Side-chain substitutions in a minibinder for phosphoglycerate mutase

The target was a phosphoglycerate mutase from Bacillota, or possibly one domain of that protein. The site was a surface formed by helices and neighbouring loops, rich in amide and acidic side chains, with a few hydrophobic residues among them.

Target sequence: MKLYIVRHGQTDYNIDNKVCGISDVELTSLGKQQAKMASEQLKDISLDMIFASPLQRAHETAKIINENHQLEIKIDSRIQEINFGKFEGIVNNEEFQYYKQNHGLHYPGGESLFQVVHRVYSFLEELENKYPDKNILVVCHGGIVRVIHSYFHDMTNEELMTWLPENCCIQSYEK

The binder was a 66-residue miniprotein with two helices.

Starting binder sequence: SEAARNREIRRLNKQHGALLEQIIAIKMALIHDDEMSDGDRVAARRRVAELEREKQIVRNQIRALQ

A model of the two together, with the target as the first chain:
């Protein structure tokens, strides 16, 4: 299985430093341009399958990339962004960072990182079992990209908190 | 202060976006402009490399504030 991971294009919440989980925000004009660049970078790669988060910023990014592939986009809620609960749509602050540093805590009204790891790892294990010889694109979110990276590589606690590829940067993994 | 820190992060995010917009424009020209000379292609790739370095500096400044 060859896996290509793309974080959705820029949104206004990214510009404004707002916590962006399950809030269904749209791509900016630049976010769409980023997705078009990712589409060009992927156009000569023979993809067999495309999965996307149900959130519109990820689904729209996947649609733009799919212009060069013409595949079915499969929606899977296991790769939806972290539910940050009460922090959704507020400016990043010290209280949010406290919960982010304490992986066993639920964000109030939301998920814990361990719940997110469980659903993302379940998704990845299913892909490996069902599609061992397929080239697969997954379009998802910053929190999910970190969890996917942790499936393939050891991460320190600091890396898990701070490692984040840019919007529409392509990560690849092979198993 | 938290408010001053966030104003600076927002400013840096806009600067990062402006650099990225320039990088995308040049990369798209490299892909689609069949009339570009070999010399212009070399210069364009060099300019992208400069912009990528500037963008990384801005990204590091954002991370240092987060």
């Amino acid at each position: 299985m060859k896996l290509y991971i793309v974080r959705h294009g820029q949104t206004d919440y990214n510009i404004d430093n707002k916590v962006c989980g399950i809030s269904d925000v749209e791509l900016t004009s630049l976010g769409k341009q980023q997705a078009k660049m990712a589409s060009e970078q992927l156009k000569d790669i023979s993809l067999d399958m495309i999965f996307a988060s149900p959130l519109q910023r990820a689904h729209e990014t996947a649609k733009i990339i799919n212009e060069n592939h013409q595949l079915e986009i499969k929606i899977d809620s296991r790769i939806q962004e972290i539910n940050f609960g009460k922090f959704e749509g507020i400016v990043n602050n010290e209280e949010f960072q406290y919960y982010k540093q304490n992986h066993g805590l639920h964000y109030p009204g939301g998920e814990s990182l361990f719940q997110v790891v469980h659903r993302v790892y379940s998704f990845l294990e299913e892909l490996e079992n069902k599609y061992p010889d397929k080239n697969i694109l997954v379009v998802c979110h910053g929190g999910i990209v970190r969890v996917i990276h942790s499936y393939f590589h050891d991460m320190t606690n600091e890396e898990l908190m701070t490692w984040l590829p840019e919007n529409c940067c392509i990560q690849s993994y092979e198993k | 202060s938290e408010a001053a820190r966030n104003r600076e992060i927002r400013r840096l995010n806009k600067q990062h976006g402006a650099l990225l917009e320039q990088i995308i424009a040049i990369k798209m020209a490299l892909i689609h402009d069949d009339e570009m000379s070999d010399g212009d292609r070399v210069a364009a790739r060099r300019r992208v490399a400069e912009l990528e370095r500037e963008k990384q500096i801005v990204r590091n400044q954002i991370r240092a504030l987060q």

Each candidate was compared with the parent sequence, meaning the best design up to that point. All structures and effects on binding came from a computer model and its assessment of the interface, and none was measured.

1. The substitution R59->K was predicted to improve binding greatly. The model had found no reliable placement for the starting design, whereas this candidate docked with K59, in the second helix, lying against target E166 and forming a salt bridge to it. Lysine suits an acidic partner, but arginine carries the same charge, so the contact alone did not explain the difference. The candidate became the parent sequence.

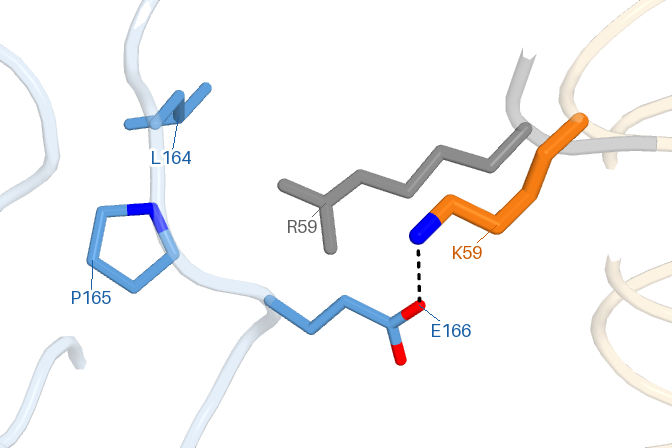
Binder R59->K near target L164, P165 and E166, with the old side chain in gray, the new one in orange and the target residues in blue. The close-ups each come from a single predicted structure, whose polar contacts are dashed; the description keeps to bonds found in a majority of the models.

2. With I24->E, in the first helix, the modelled interface deteriorated severely. The isoleucine had rested against target Q33 and Q34, and the glutamate variant could not be placed with confidence. A charged group was probably costly to bury where a branched hydrocarbon had covered the target helix.

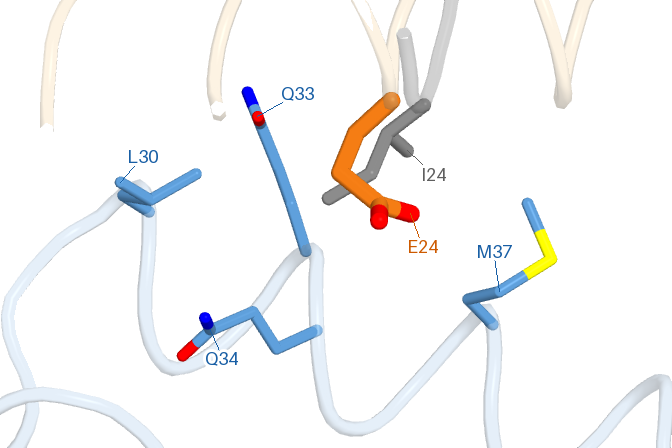
Binder I24->E beside target L30, Q33, Q34 and M37.

3. E2->D, at the beginning of the first helix, left predicted binding about the same. The glutamate had only grazed target N93 and E94, and the shorter aspartate lay near the like charge of E94. Any repulsion seemed to matter little at this end of the interface, and the parent sequence was retained.

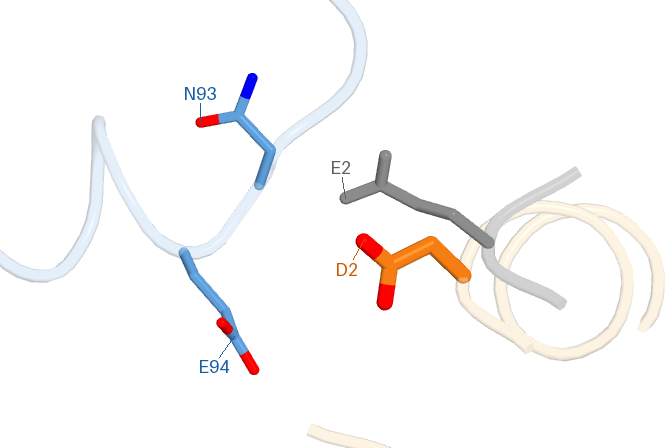
Binder E2->D with target N93 and E94.

4. The calculation was indifferent to E2->Y. Tyrosine lay against target N93, making a fuller contact than glutamate had, but without evident benefit. Position 2 thus appeared to accept quite different side chains, and glutamate stayed.

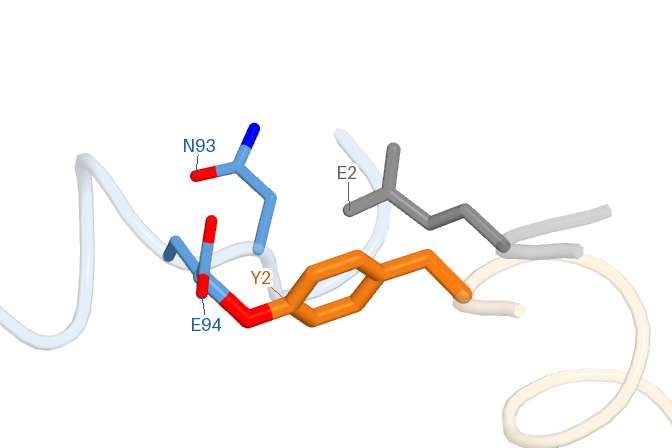
Binder E2->Y next to target N93 and E94.

5. M28->F, in the first helix, made no appreciable difference to predicted binding. Methionine had contacted target K36, M37 and E40, and phenylalanine kept K36 and M37. Farther away, binder E2 settled against target N93 and hydrogen-bonded to the backbone of target E94, while binder N6 gained a hydrogen bond to target N17. These additions brought no net advantage, and the substitution was not kept.

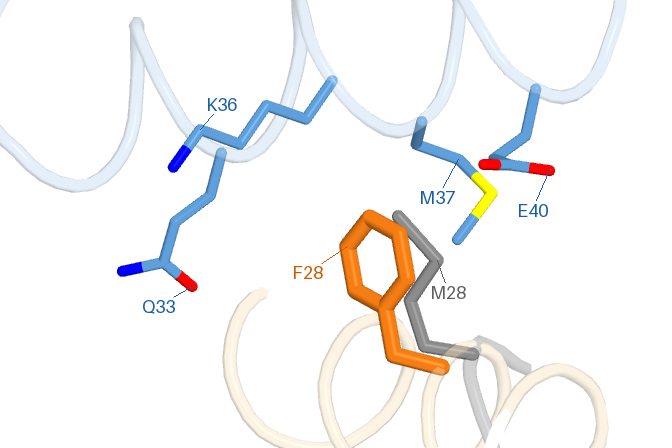
Binder M28->F among target Q33, K36, M37 and E40.

6. The candidate carrying I9->S was expected to be a weaker binder. In the parent sequence, this first-helix isoleucine leaned on target N17, which the small serine scarcely reached. The result suggested that even a polar target residue can offer a useful surface to a bulky nonpolar side chain.

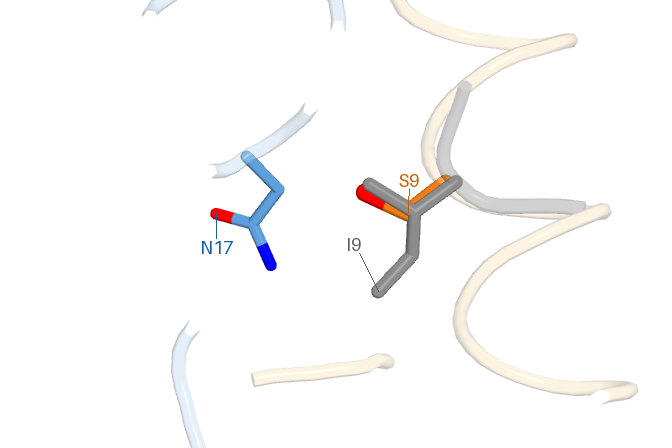
Binder I9->S beside target N17.

7. The pair N13->D/E21->D, both in the first helix, was strongly disfavored by the calculation. Binder N13 had hydrogen-bonded to the backbone of target N14 and I15 while resting against I15, and binder E21 had hydrogen-bonded to target Q33. With both replaced, the model gave no dependable arrangement of the complex. Aspartate lacks the hydrogen-bond donor of asparagine and the reach of glutamate, so either substitution, or both, could have been responsible.

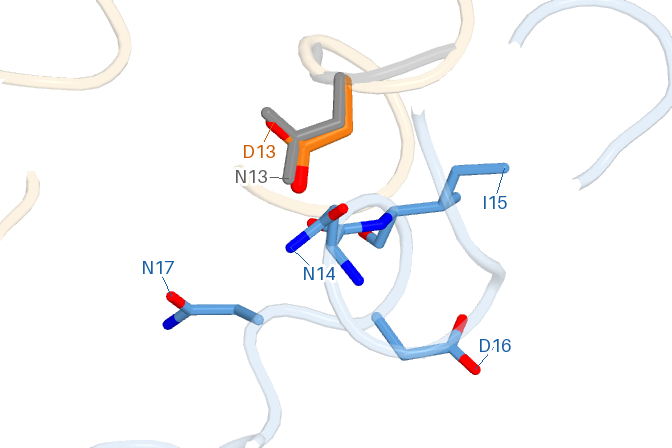
Binder N13->D, superimposed on the pose of the parent sequence, with target N14, I15, D16 and N17.

8. I9->N was predicted to impair binding. Asparagine still lay against target N17, as isoleucine had, so a simple loss of contact could not account for the outcome. Taken with the serine variant, it suggested that the nonpolar character or branched shape of isoleucine mattered, although serine and asparagine are also poorer helix formers.

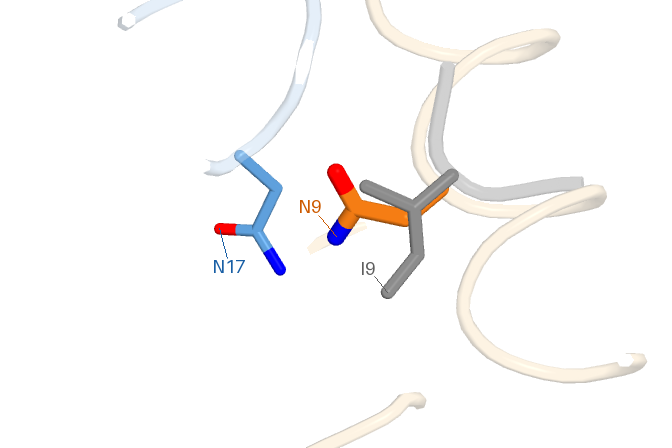
Binder I9->N with target N17.

9. Predicted binding was much weaker for N13->Y/Q66->A. Tyrosine contacted target I15 and N17 but lacked the asparagine's hydrogen bonds to the target backbone. At the binder's C-terminus, Q66 had hydrogen-bonded to target N17, whereas alanine made no lasting contact. Both substitutions removed polar interactions with the same region, and their shares of the effect could not be separated.

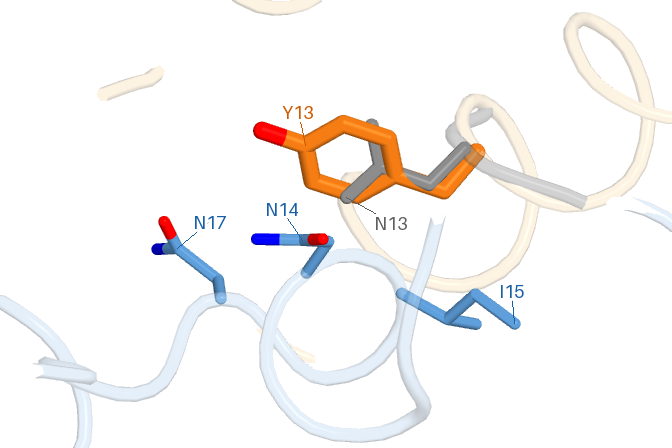
Binder N13->Y near target N14, I15 and N17.

10. The calculation disfavored E21->S. Glutamate had reached across to form a hydrogen bond with target Q33, while serine only brushed target L30 and Q33. Serine can also form hydrogen bonds, but it was probably too short to do so here, a limitation that aspartate may have shared in candidate 7.

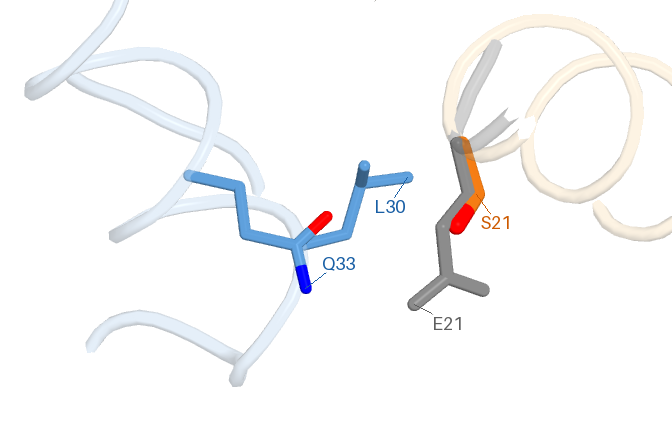
Binder E21->S beside target L30 and Q33.

11. With M28->D, the modelled interface neither improved nor deteriorated appreciably. Aspartate gave up the methionine's contacts with target K36, M37 and E40, and binder E21 lost its hydrogen bond to target Q33. Meanwhile, binder E2 and N6 gained the same interactions as in candidate 5. These may have offset the losses, or packing at position 28 may have contributed little. The parent sequence kept its methionine.

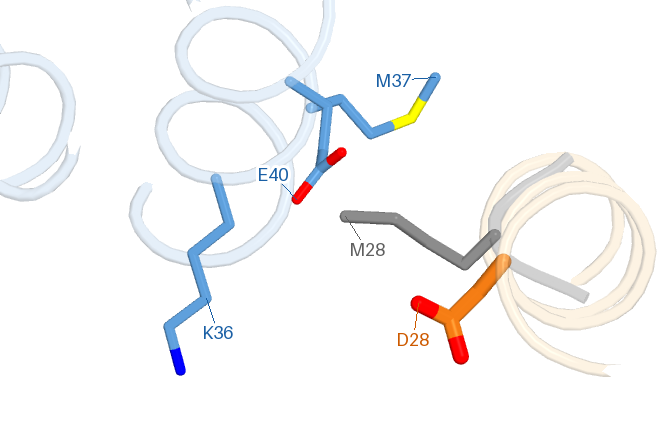
Binder M28->D with target K36, M37 and E40.

12. N13->W gave a candidate expected to be a far weaker binder. Tryptophan preserved the contact with target I15 but not the hydrogen bonds to the backbone of target N14 and I15. This substitution isolated position 13 and indicated that a large ring could not stand in for a small, well-placed amide. Loss of that amide may also have been enough to explain candidates 7 and 9.

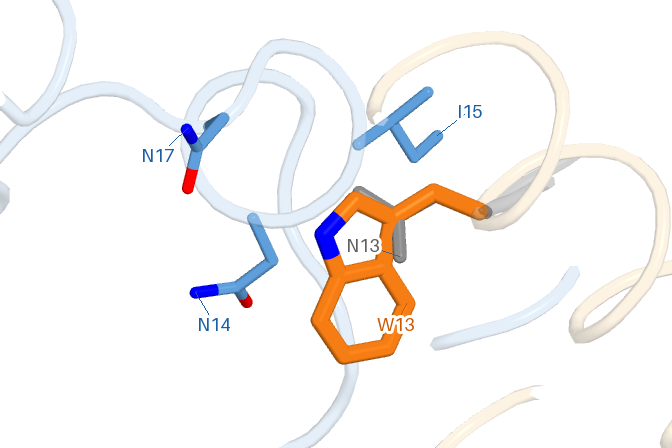
Binder N13->W next to target N14, I15 and N17.

13. I24->S was predicted to impair binding severely. Serine lost the isoleucine's packing against target Q33 and Q34 and made only glancing contact with target M37. Its neighbours changed too: binder L20 lost contact with target Q34, binder M28 lost target K36, and binder E21 exchanged its hydrogen bond to target Q33 for contact with target L30. Together with the glutamate variant, this pointed to I24 as a hydrophobic anchor that held the surrounding side chains in register.

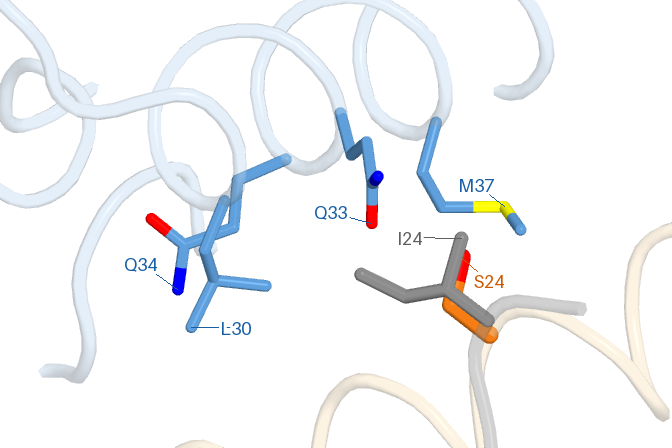
Binder I24->S among target L30, Q33, Q34 and M37.

14. R63->M, in the second helix, was favored by the calculation. Arginine had made no persistent contact with the target, and methionine lightly touched target T162, while the distant binder E2 came to rest against target N93. An uncharged side chain may have suited this margin better, but such small changes in contact did not fully explain the gain. The candidate became the parent sequence.

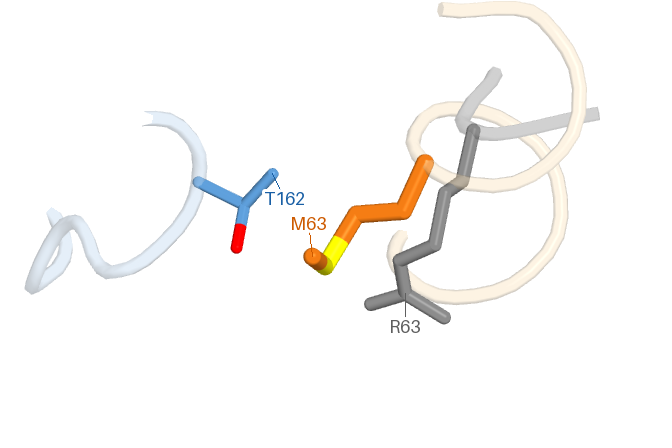
Binder R63->M beside target T162.

15. Predicted binding was stronger with L20->E/K59->R. In the first helix, leucine had lain against target L30 and Q34. Glutamate kept the contact with Q34 and added a hydrogen bond to it, although it also approached the like charge of target E166. Arginine at position 59 retained the lysine's packing and salt bridge with E166 and added a hydrogen bond to the backbone of target L164. Neither substitution could be credited alone, and since arginine had fared far worse than lysine in the starting design, its value may have depended on its surroundings. Both substitutions were kept.

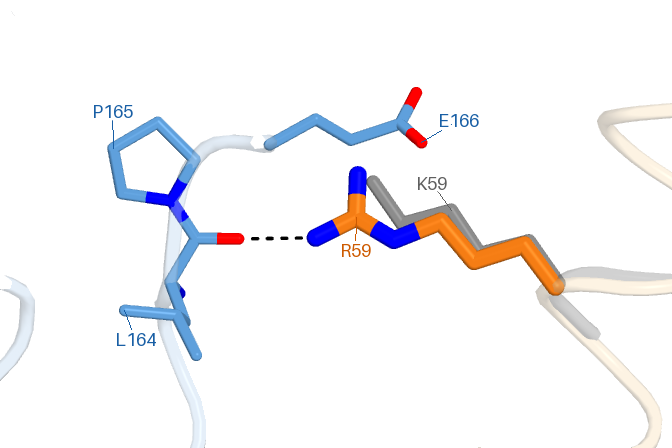
Binder K59->R near target L164, P165 and E166.

Candidate 15 was the best design overall. It differed from the start only by L20->E/R63->M, yet it had a confidently modelled interface and was expected to be a far stronger binder.

Final binder sequence: SEAARNREIRRLNKQHGALEEQIIAIKMALIHDDEMSDGDRVAARRRVAELEREKQIVRNQIMALQ

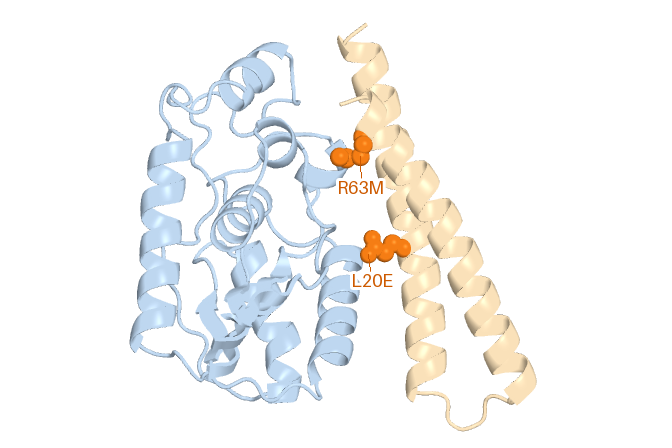
The whole final complex, with the target in pale blue, the binder in pale orange and the side chains that differ from the start as orange spheres.

For this target, the predictions favored a binder whose first helix carried most of the interface, with an asparagine at position 13 to hydrogen-bond to the backbone of target N14 and I15, and an isoleucine at position 24 to cover target Q33, Q34 and M37. They also preferred a nonpolar I9 against target N17 and an E21 long enough to reach target Q33. Further contacts in the final model, including binder R10 with target D16 and binder H32 with target E40, were not tested by substitution.

In the second helix, the favored designs placed a basic side chain at position 59 against target E166, which binder H16 and K55 also engaged in the final model. Lysine was preferred there in the starting background, while arginine served in the company of binder E20 and M63, and methionine was preferred to arginine at position 63. Binder positions 2 and 28 tolerated every replacement tried. The predictions argued against aromatic rings at position 13, acidic or small polar residues at position 24, small polar residues at position 9, and a short side chain at position 21.